Editing a minibinder against a bacterial DUF1540 protein

The target was a bacterial DUF1540 domain-containing protein, or possibly one domain of it: MTTATAPVSTCAATACAFNDSQSCTAVAITVGGVTGSASCTTFAELDVRAGLSDGRGQVGACHRVDCVHNSNLLCSASGIEVADSAACTTYEAR

The starting design was a 66-residue minibinder: LSYAERLVNMFIEEAKGVLSKELVDEMRLVFTRMIEKAKDPDSPEVIEKIRIIHHSYMFEYYHNHQ

Backbone model:
């Protein structure tokens, strides 16, 4: 069975080791957060650059089950945007 | 070895069987820097981040073998 995933369309969190020119280079990200918020929990501020050379990040897990786009712990949106705070701005509570 | 170091060693050994050498080496570097930067690498916050980043690297393998 093939699992469809949402890409990270843009990421403004340029301090992240997986950010390259506002593109996500992580193989996949996890979206988590606390009540009333959603954020990329894969964000890591390190002194090295990491991730894929061709910059093709995708949502590999989303723990915000209250988001209208959450489908089986994945994201059904056509893409997500991540703010400089690492917040998922595509998040929309049911 | 600290708990974080033991966890990373386990994740690296798992990855060696399924990821390219380049990705294994990168993942090892990332985890090493995370532990070096952390005031307490065994804190729940650091351990959780290590698990999240490990899942990130393994996602394509898990996705393609379902």
């Amino acid at each position: 069975m093939t699992t469809a995933t949402a890409p990270v369309s843009t990421c403004a969190a340029t301090a992240c080791a997986f950010n390259d020119s506002q593109s996500c280079t992580a193989v996949a990200i996890t979206v988590g957060g606390v009540t009333g918020s959603a954020s990329c929990t894969t964000f890591a501020e390190l002194d090295v650059r990491a991730g894929l050379s061709d910059g093709r990040g995708q949502v590999g897990a989303c723990h915000r089950v209250d988001c209208v786009h959450n489908s089986n712990l994945l994201c059904s949106a056509s893409g997500i945007e991540v703010a400089d705070s690492a917040a998922c701005t595509t998040y929309e509570a049911r | 070895l600290s708990y974080a170091e033991r966890l990373v060693n386990m994740f690296i050994e798992e990855a060696k069987g399924v990821l390219s050498k380049e990705l294994v080496d990168e993942m090892r570097l990332v985890f090493t820097r995370m532990i070096e930067k952390a005031k307490d690498p065994d804190s729940p916050e650091v351990i959780e981040k290590i698990r999240i980043i490990h899942h990130s690297y393994m996602f394509e393998y898990y996705h393609n073998h379902q």

The site was made of target loops. The binder's second helix lay along the target stretch from E45 to G51, while its third helix reached target F18, V27, A28, T41 to F43, Q58 and G60. Nothing was tested at the bench: all structures and effects on binding were predicted.

The first variant combined E26D in the second helix with H55Y in the third. Binder E26 had rested against target A50 and G51, hydrogen bonding to the G51 backbone, while H55 only grazed target T30 and G60. The variant ranked higher and became the current lead. D26 kept the same partners, Y55 bonded to the target G60 backbone, and binder V30 met target F18. The tyrosine's reach may have helped, though this pair alone could not separate the edits.

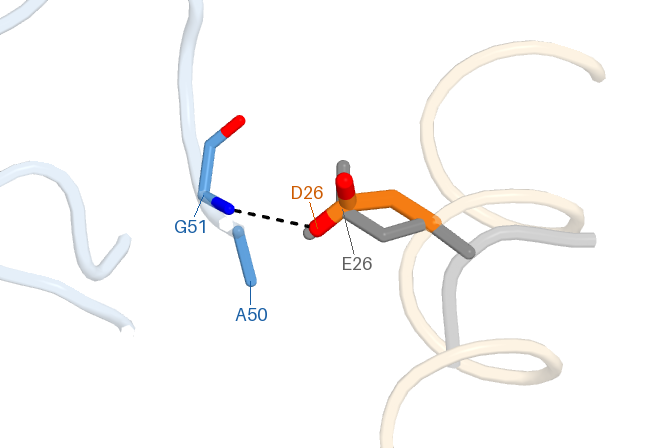
E26D beside target A50 and G51, with the old side chain gray, the new one orange and target residues blue. Dashes in these pictures mark polar contacts in a single prediction; the discussion ignores those that don't recur across predictions.

M34E replaced a second-helix methionine that leaned on target L46. It ranked lower. The glutamate still touched L46, now joined by binder V30 and R33, but binder I53 lost target F18. A charged group was probably a poor neighbor for the greasy leucine.

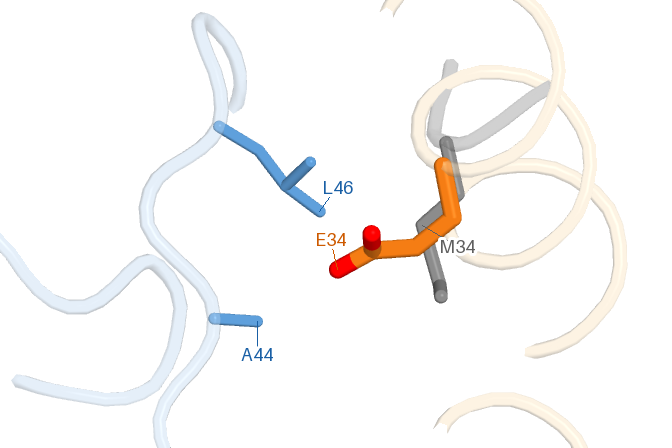
M34E with target A44 and L46.

D26S shortened the aspartate that sat against target A50 and G51. The ranking hardly moved, and the current lead stayed. Serine gave up the packing but kept the bond to the G51 backbone, and binder E22 gained a hydrogen bond to target S53, possibly offsetting the loss.

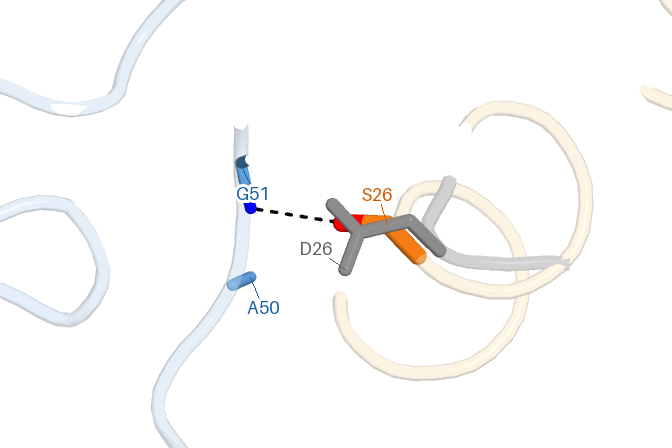
D26S with target A50 and G51.

In the third helix, F59Q removed a ring that lay across target T5, A28, Q58 and G60. This variant ranked lower. Of those residues, glutamine reached only A28 and G60, and binder E60 came away from target V27. A slim polar side chain seemed to cover this patch less well than a broad ring.

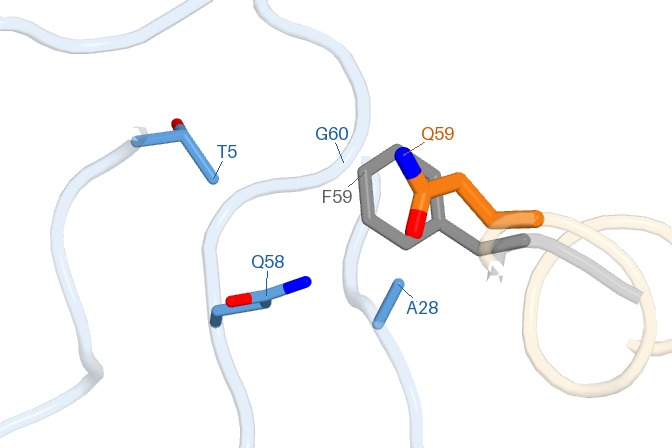
F59Q with target T5, A28, Q58 and G60.

L29M changed the second-helix leucine resting on target V48. It ranked about level with the current lead and was not kept. Methionine held on to V48 and also reached target A50, suggesting that either hydrophobic side chain could serve and that the extra reach added little.

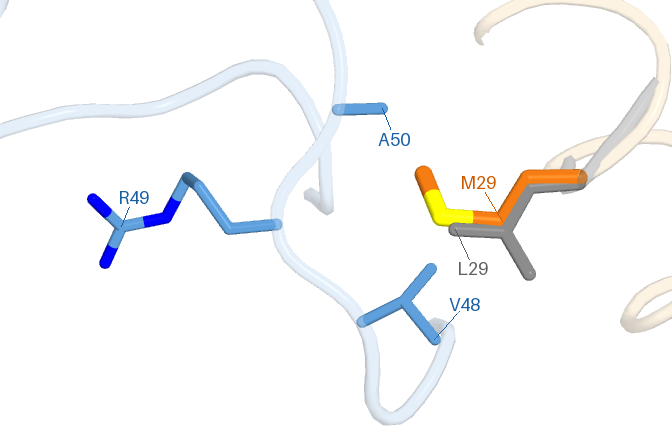
L29M with target V48, R49 and A50.

D26S was then paired with R33K. Binder D26 lay against target A50 and G51, while R33 touched target V48 and formed a salt bridge with target D47. The pair ranked about the same, and neither edit was carried forward. Serine kept its backbone bond, and binder E22 again found target S53. Lysine preserved the salt bridge and lay against target L46 and V48, so either positive side chain appeared adequate.

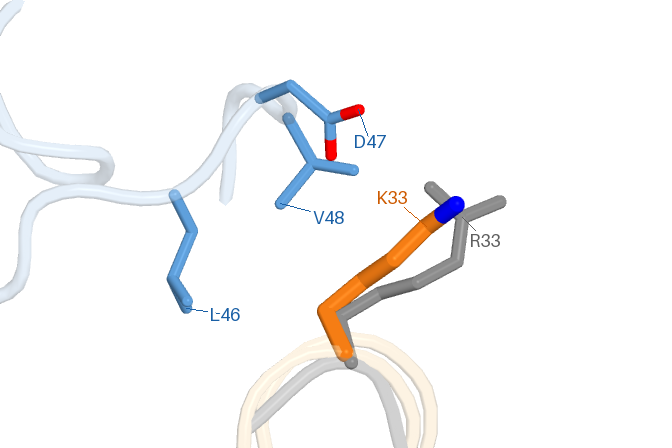
R33K with target L46, D47 and V48.

Another variant joined D26S, beside target A50 and G51, to Y57V, which replaced a third-helix tyrosine resting on target F18. It ranked lower. Serine kept the G51 bond, but valine lost F18 and only brushed target V27. Binder E22, L23 and V30 picked up target L52, V27 and L46, respectively. Since D26S alone had been neutral, the missing ring was the likelier cause.

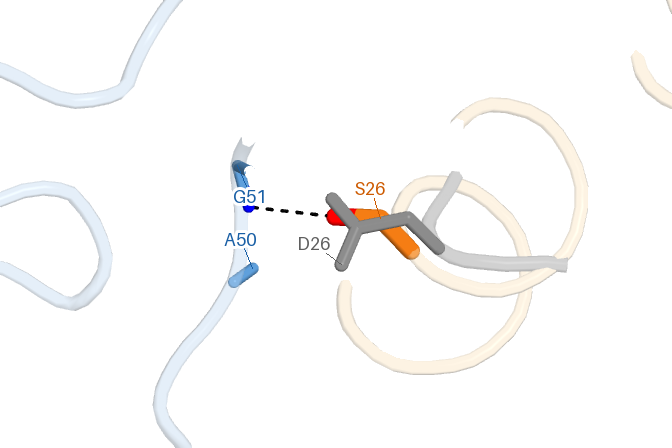
D26S, one edit of the pair, with target A50 and G51.

E60R and H63Q came together in the third helix. Binder E60 had touched target V27 and hydrogen bonded to target Q58, while H63 skimmed target T2 and T3. Ranking higher, this variant became the current lead. Arginine stayed on V27 without the Q58 bond, and glutamine made only glancing contact with target T3 and T5. These contacts did not explain the gain, though swapping a negative charge for a positive one may have suited a target that is acidic overall.

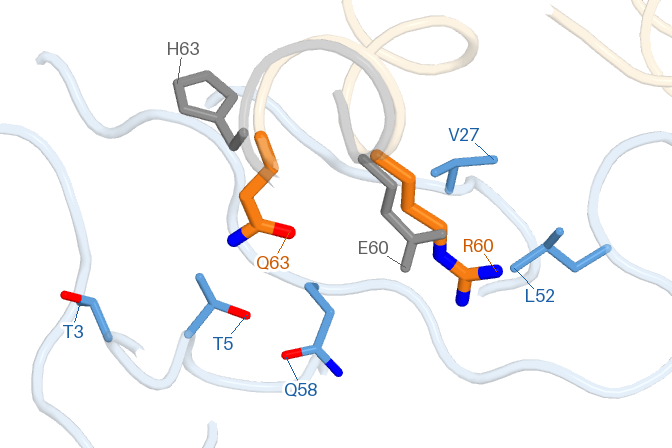
E60R and H63Q with target T3, T5, V27, L52 and Q58.

Q66M altered the binder's C-terminal residue, which had bonded to target T3 in the starting design but had no lasting partner in the current lead. The edit ranked higher and was carried forward. Methionine found no lasting partner either, so the contacts offered no explanation.

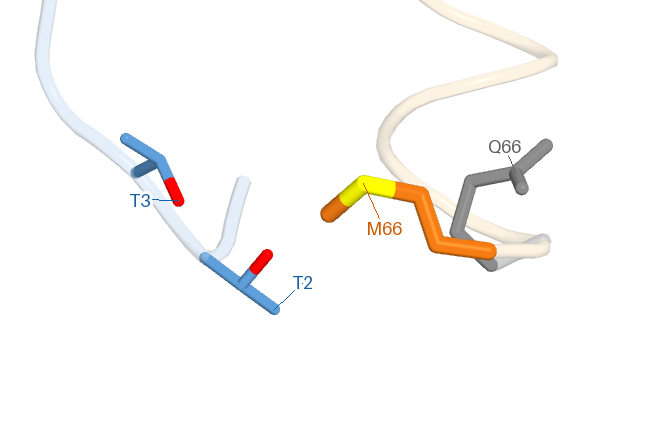
Q66M with target T2 and T3.

Y55L and N64L put leucines into the third helix. Binder Y55 had lain against target G60 and bonded to its backbone, whereas N64 had no stable contact with the target. The variant ranked far lower. L55 only grazed target T30, and L64 remained unengaged. Leucine has neither tyrosine's reach nor its hydroxyl, so losing G60 was a plausible cause, although N64L could have contributed.

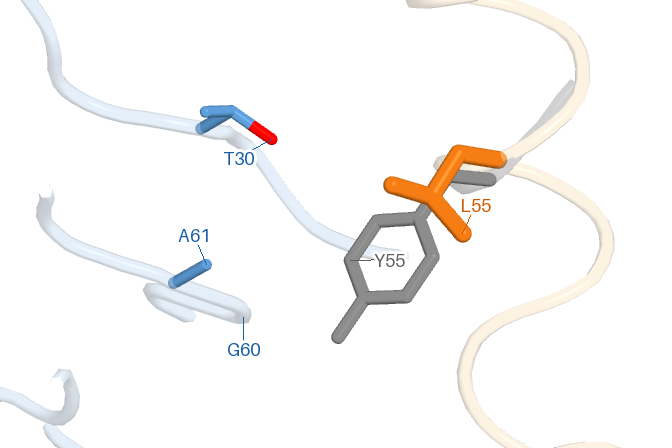
Y55L with target T30, G60 and A61.

I53F enlarged a third-helix residue that sat against target F18. It ranked below the current lead. The ring kept F18 and added target T42 and A44, while binder D26 settled against target G51 and binder R33 and K37 gained contacts with target L46. The added contacts did not account for the drop; perhaps the ring's bulk strained the fit.

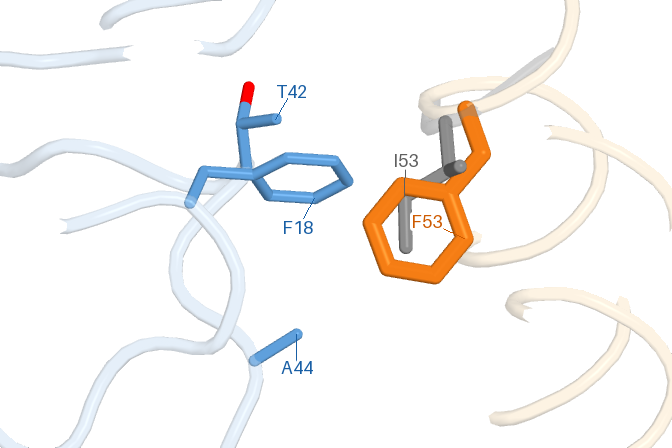
I53F with target F18, T42 and A44.

K49R was tried with M66L. Binder K49, in the third helix, had hydrogen bonded to the backbone of target T41 and F43, while M66 had no regular partner. The result ranked far lower. Arginine lost those bonds and scarcely reached F43, and L66 stayed free. Arginine's broad tip may not have fitted where lysine's compact amine did, but position 66 had already mattered without contacts and could share the blame.

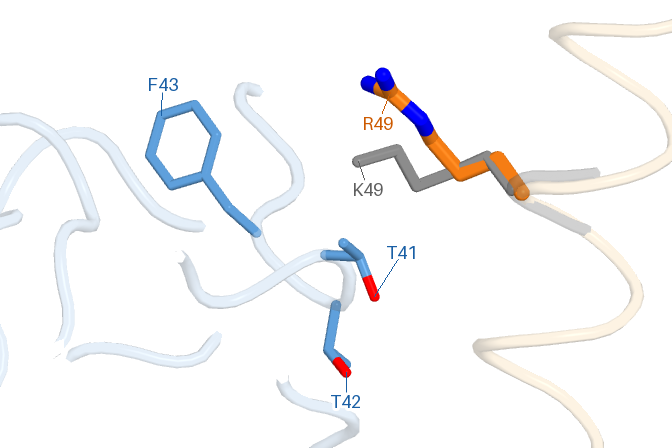
K49R with target T41, T42 and F43.

R60E and N64D changed the arginine on target V27 and an asparagine with no settled target contact. Together they ranked lower. E60 kept V27 and recovered its bond to target Q58, D64 found no partner, and binder D26 and F59 added packing against target G51 and T5, respectively. Extra negative charge facing an acidic target may have outweighed these gains.

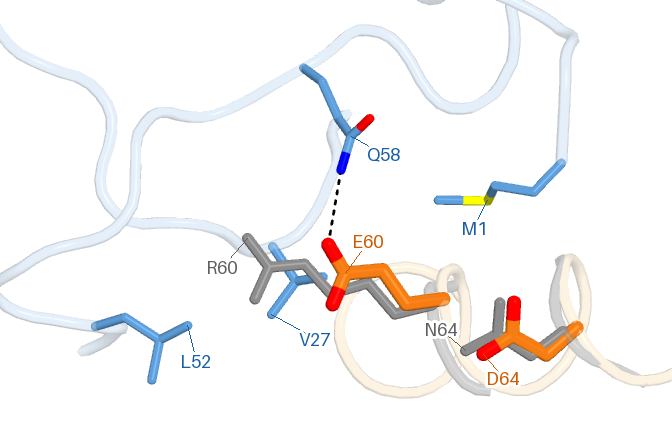
R60E and N64D with target M1, V27, L52 and Q58.

R60P replaced the same arginine beside target V27, this time alone. The variant ranked lower. Proline still touched V27, and binder Q63 gained contact with target T2. Proline lacks the backbone hydrogen that helps hold a helix together, so a disturbed third helix, the lost charge or both could have been responsible.

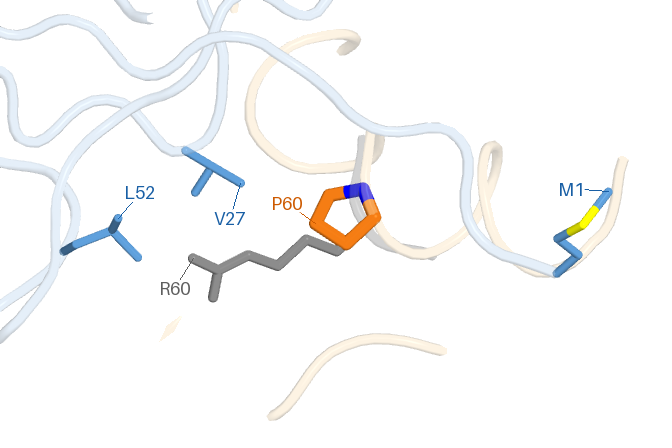
R60P with target M1, V27 and L52.

K49N and Q63L edited side chains that bonded to the target's backbone, K49 at T41 and F43, and Q63, in the current lead, at T3. This combination ranked lower. Asparagine preserved lysine's bonds, while leucine made no lasting contact. The cost may have come from losing the T3 bond or from removing the charge at binder position 49.

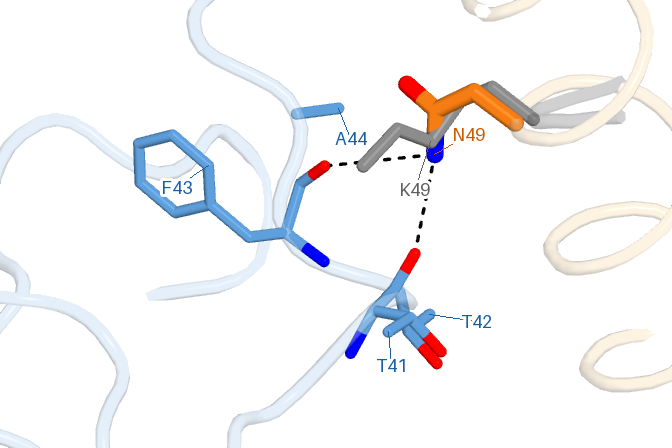
K49N with target T41, T42, F43 and A44.

I52L came with F59I. Binder I52 had rested on target T41 and T42, and F59 on target A28, Q58 and G60. The pair ranked below the current lead. L52 merely brushed T41, I59 kept only G60, and binder Y55 lost its hold on G60. New contacts elsewhere, including binder I53 with target T42 and binder Q63 with the G60 backbone, apparently did not compensate. Both edits kept hydrophobic character, which suggested that shape mattered at one or both positions.

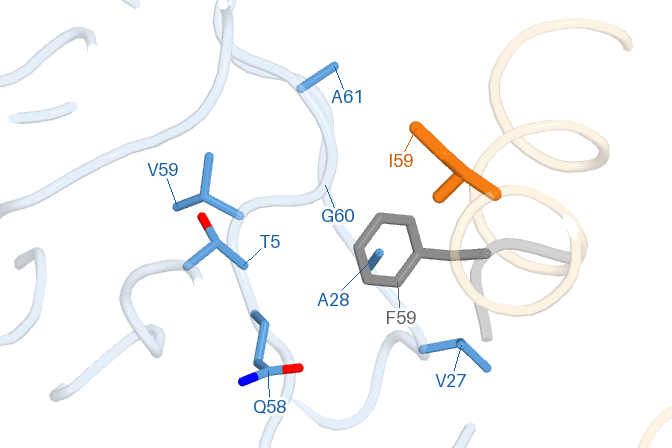
F59I with target T5, V27, A28, Q58, V59, G60 and A61.

Y57F removed the hydroxyl from the tyrosine on target F18, and the accompanying Q63H replaced the glutamine bonded to the target T3 backbone. The variant ranked lower. Phenylalanine stayed on F18, but histidine only skimmed target M1 and T3, and binder Y55 no longer lay snugly against target G60. The lost T3 bond was a reasonable suspect, though a role for the hydroxyl could not be excluded.

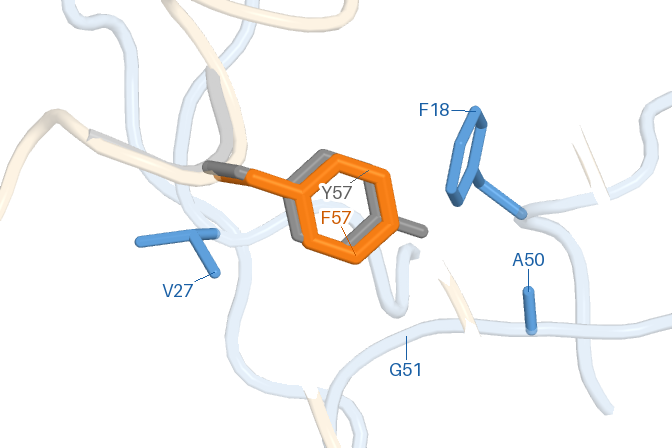
Y57F with target F18, V27, A50 and G51.

D26E restored the starting glutamate where aspartate touched target A50 and bonded to the target G51 backbone. It ranked lower. Glutamate kept those contacts and also lay against G51, but binder V30 lost target F18. Together with serine's neutral result, this suggested that a short side chain let the second helix sit more favorably.

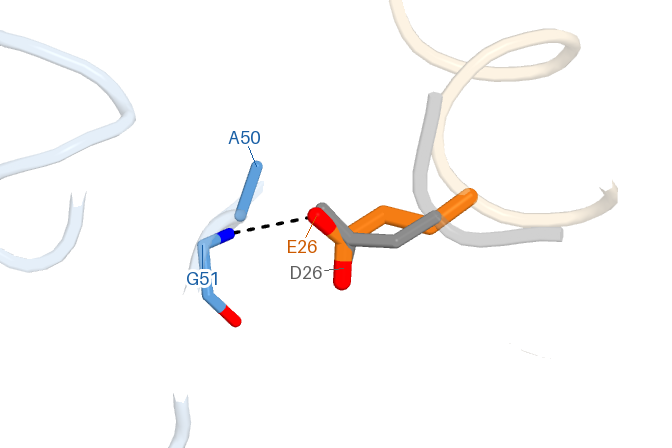
D26E with target A50 and G51.

Y57M exchanged the tyrosine on target F18 for methionine. This edit ranked far lower. Methionine lost F18 and only grazed target V27, while binder L23 and V30 gained target G51 and L46, respectively. As with valine, the likely cost was the loss of contact between aromatic rings, and here no second edit clouded the comparison.

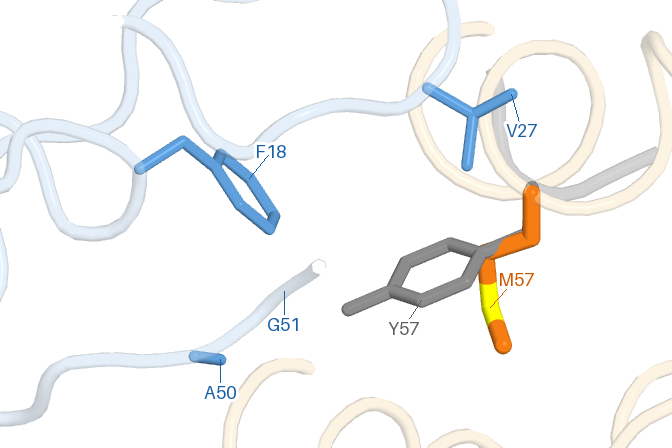
Y57M with target F18, V27, A50 and G51.

The best design overall carried E26D, H55Y, E60R, H63Q and Q66M. It ranked far higher than the start, and its interface was predicted with confidence.

Its sequence was: LSYAERLVNMFIEEAKGVLSKELVDDMRLVFTRMIEKAKDPDSPEVIEKIRIIHYSYMFRYYQNHM

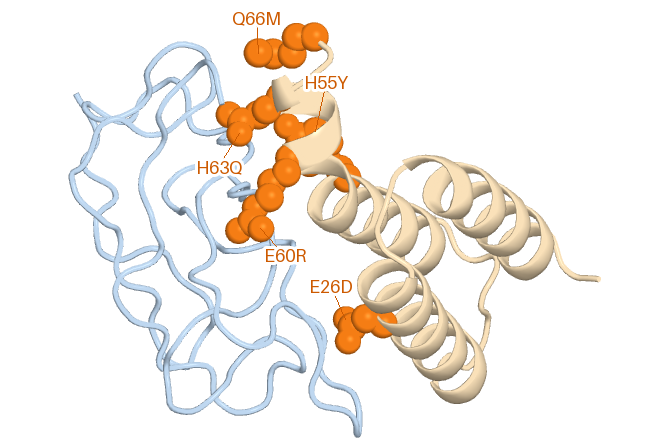
The final complex, with the target pale blue, the binder pale orange and the side chains that differ from the start as orange spheres.

Against this target, the predictions favored hydrophobic packing combined with hydrogen bonds to the loops' exposed backbone. On the binder's third helix, that meant an aromatic ring at 57 and isoleucine at 53 against target F18, and phenylalanine at 59 across target A28, Q58 and G60. Paired edits gave less direct support to tyrosine at 55, lysine at 49 and glutamine at 63 as backbone partners, and to isoleucine at 52 on target T41 and T42. Arginine at 60, beside target V27, belonged to the best variants, and methionine at 66 helped for no visible reason.

On the second helix, the predictions favored a short hydrogen-bonding residue at 26 for target G51, hydrophobic side chains at 29 and 34 for target V48 and L46, and arginine or lysine at 33 opposite target D47. Binder V30 rested on target F18, and binder K37 and S56 bonded to the backbone of target E45 and A28, respectively, but none was varied.

The changes to avoid, by these predictions, were removing the rings at 57, 59 and probably 55, adding bulk at 53, putting glutamate at 26 or 34, placing proline at 60, and making 60 and 64 acidic together. Extra contacts alone did not reliably make a design rank higher.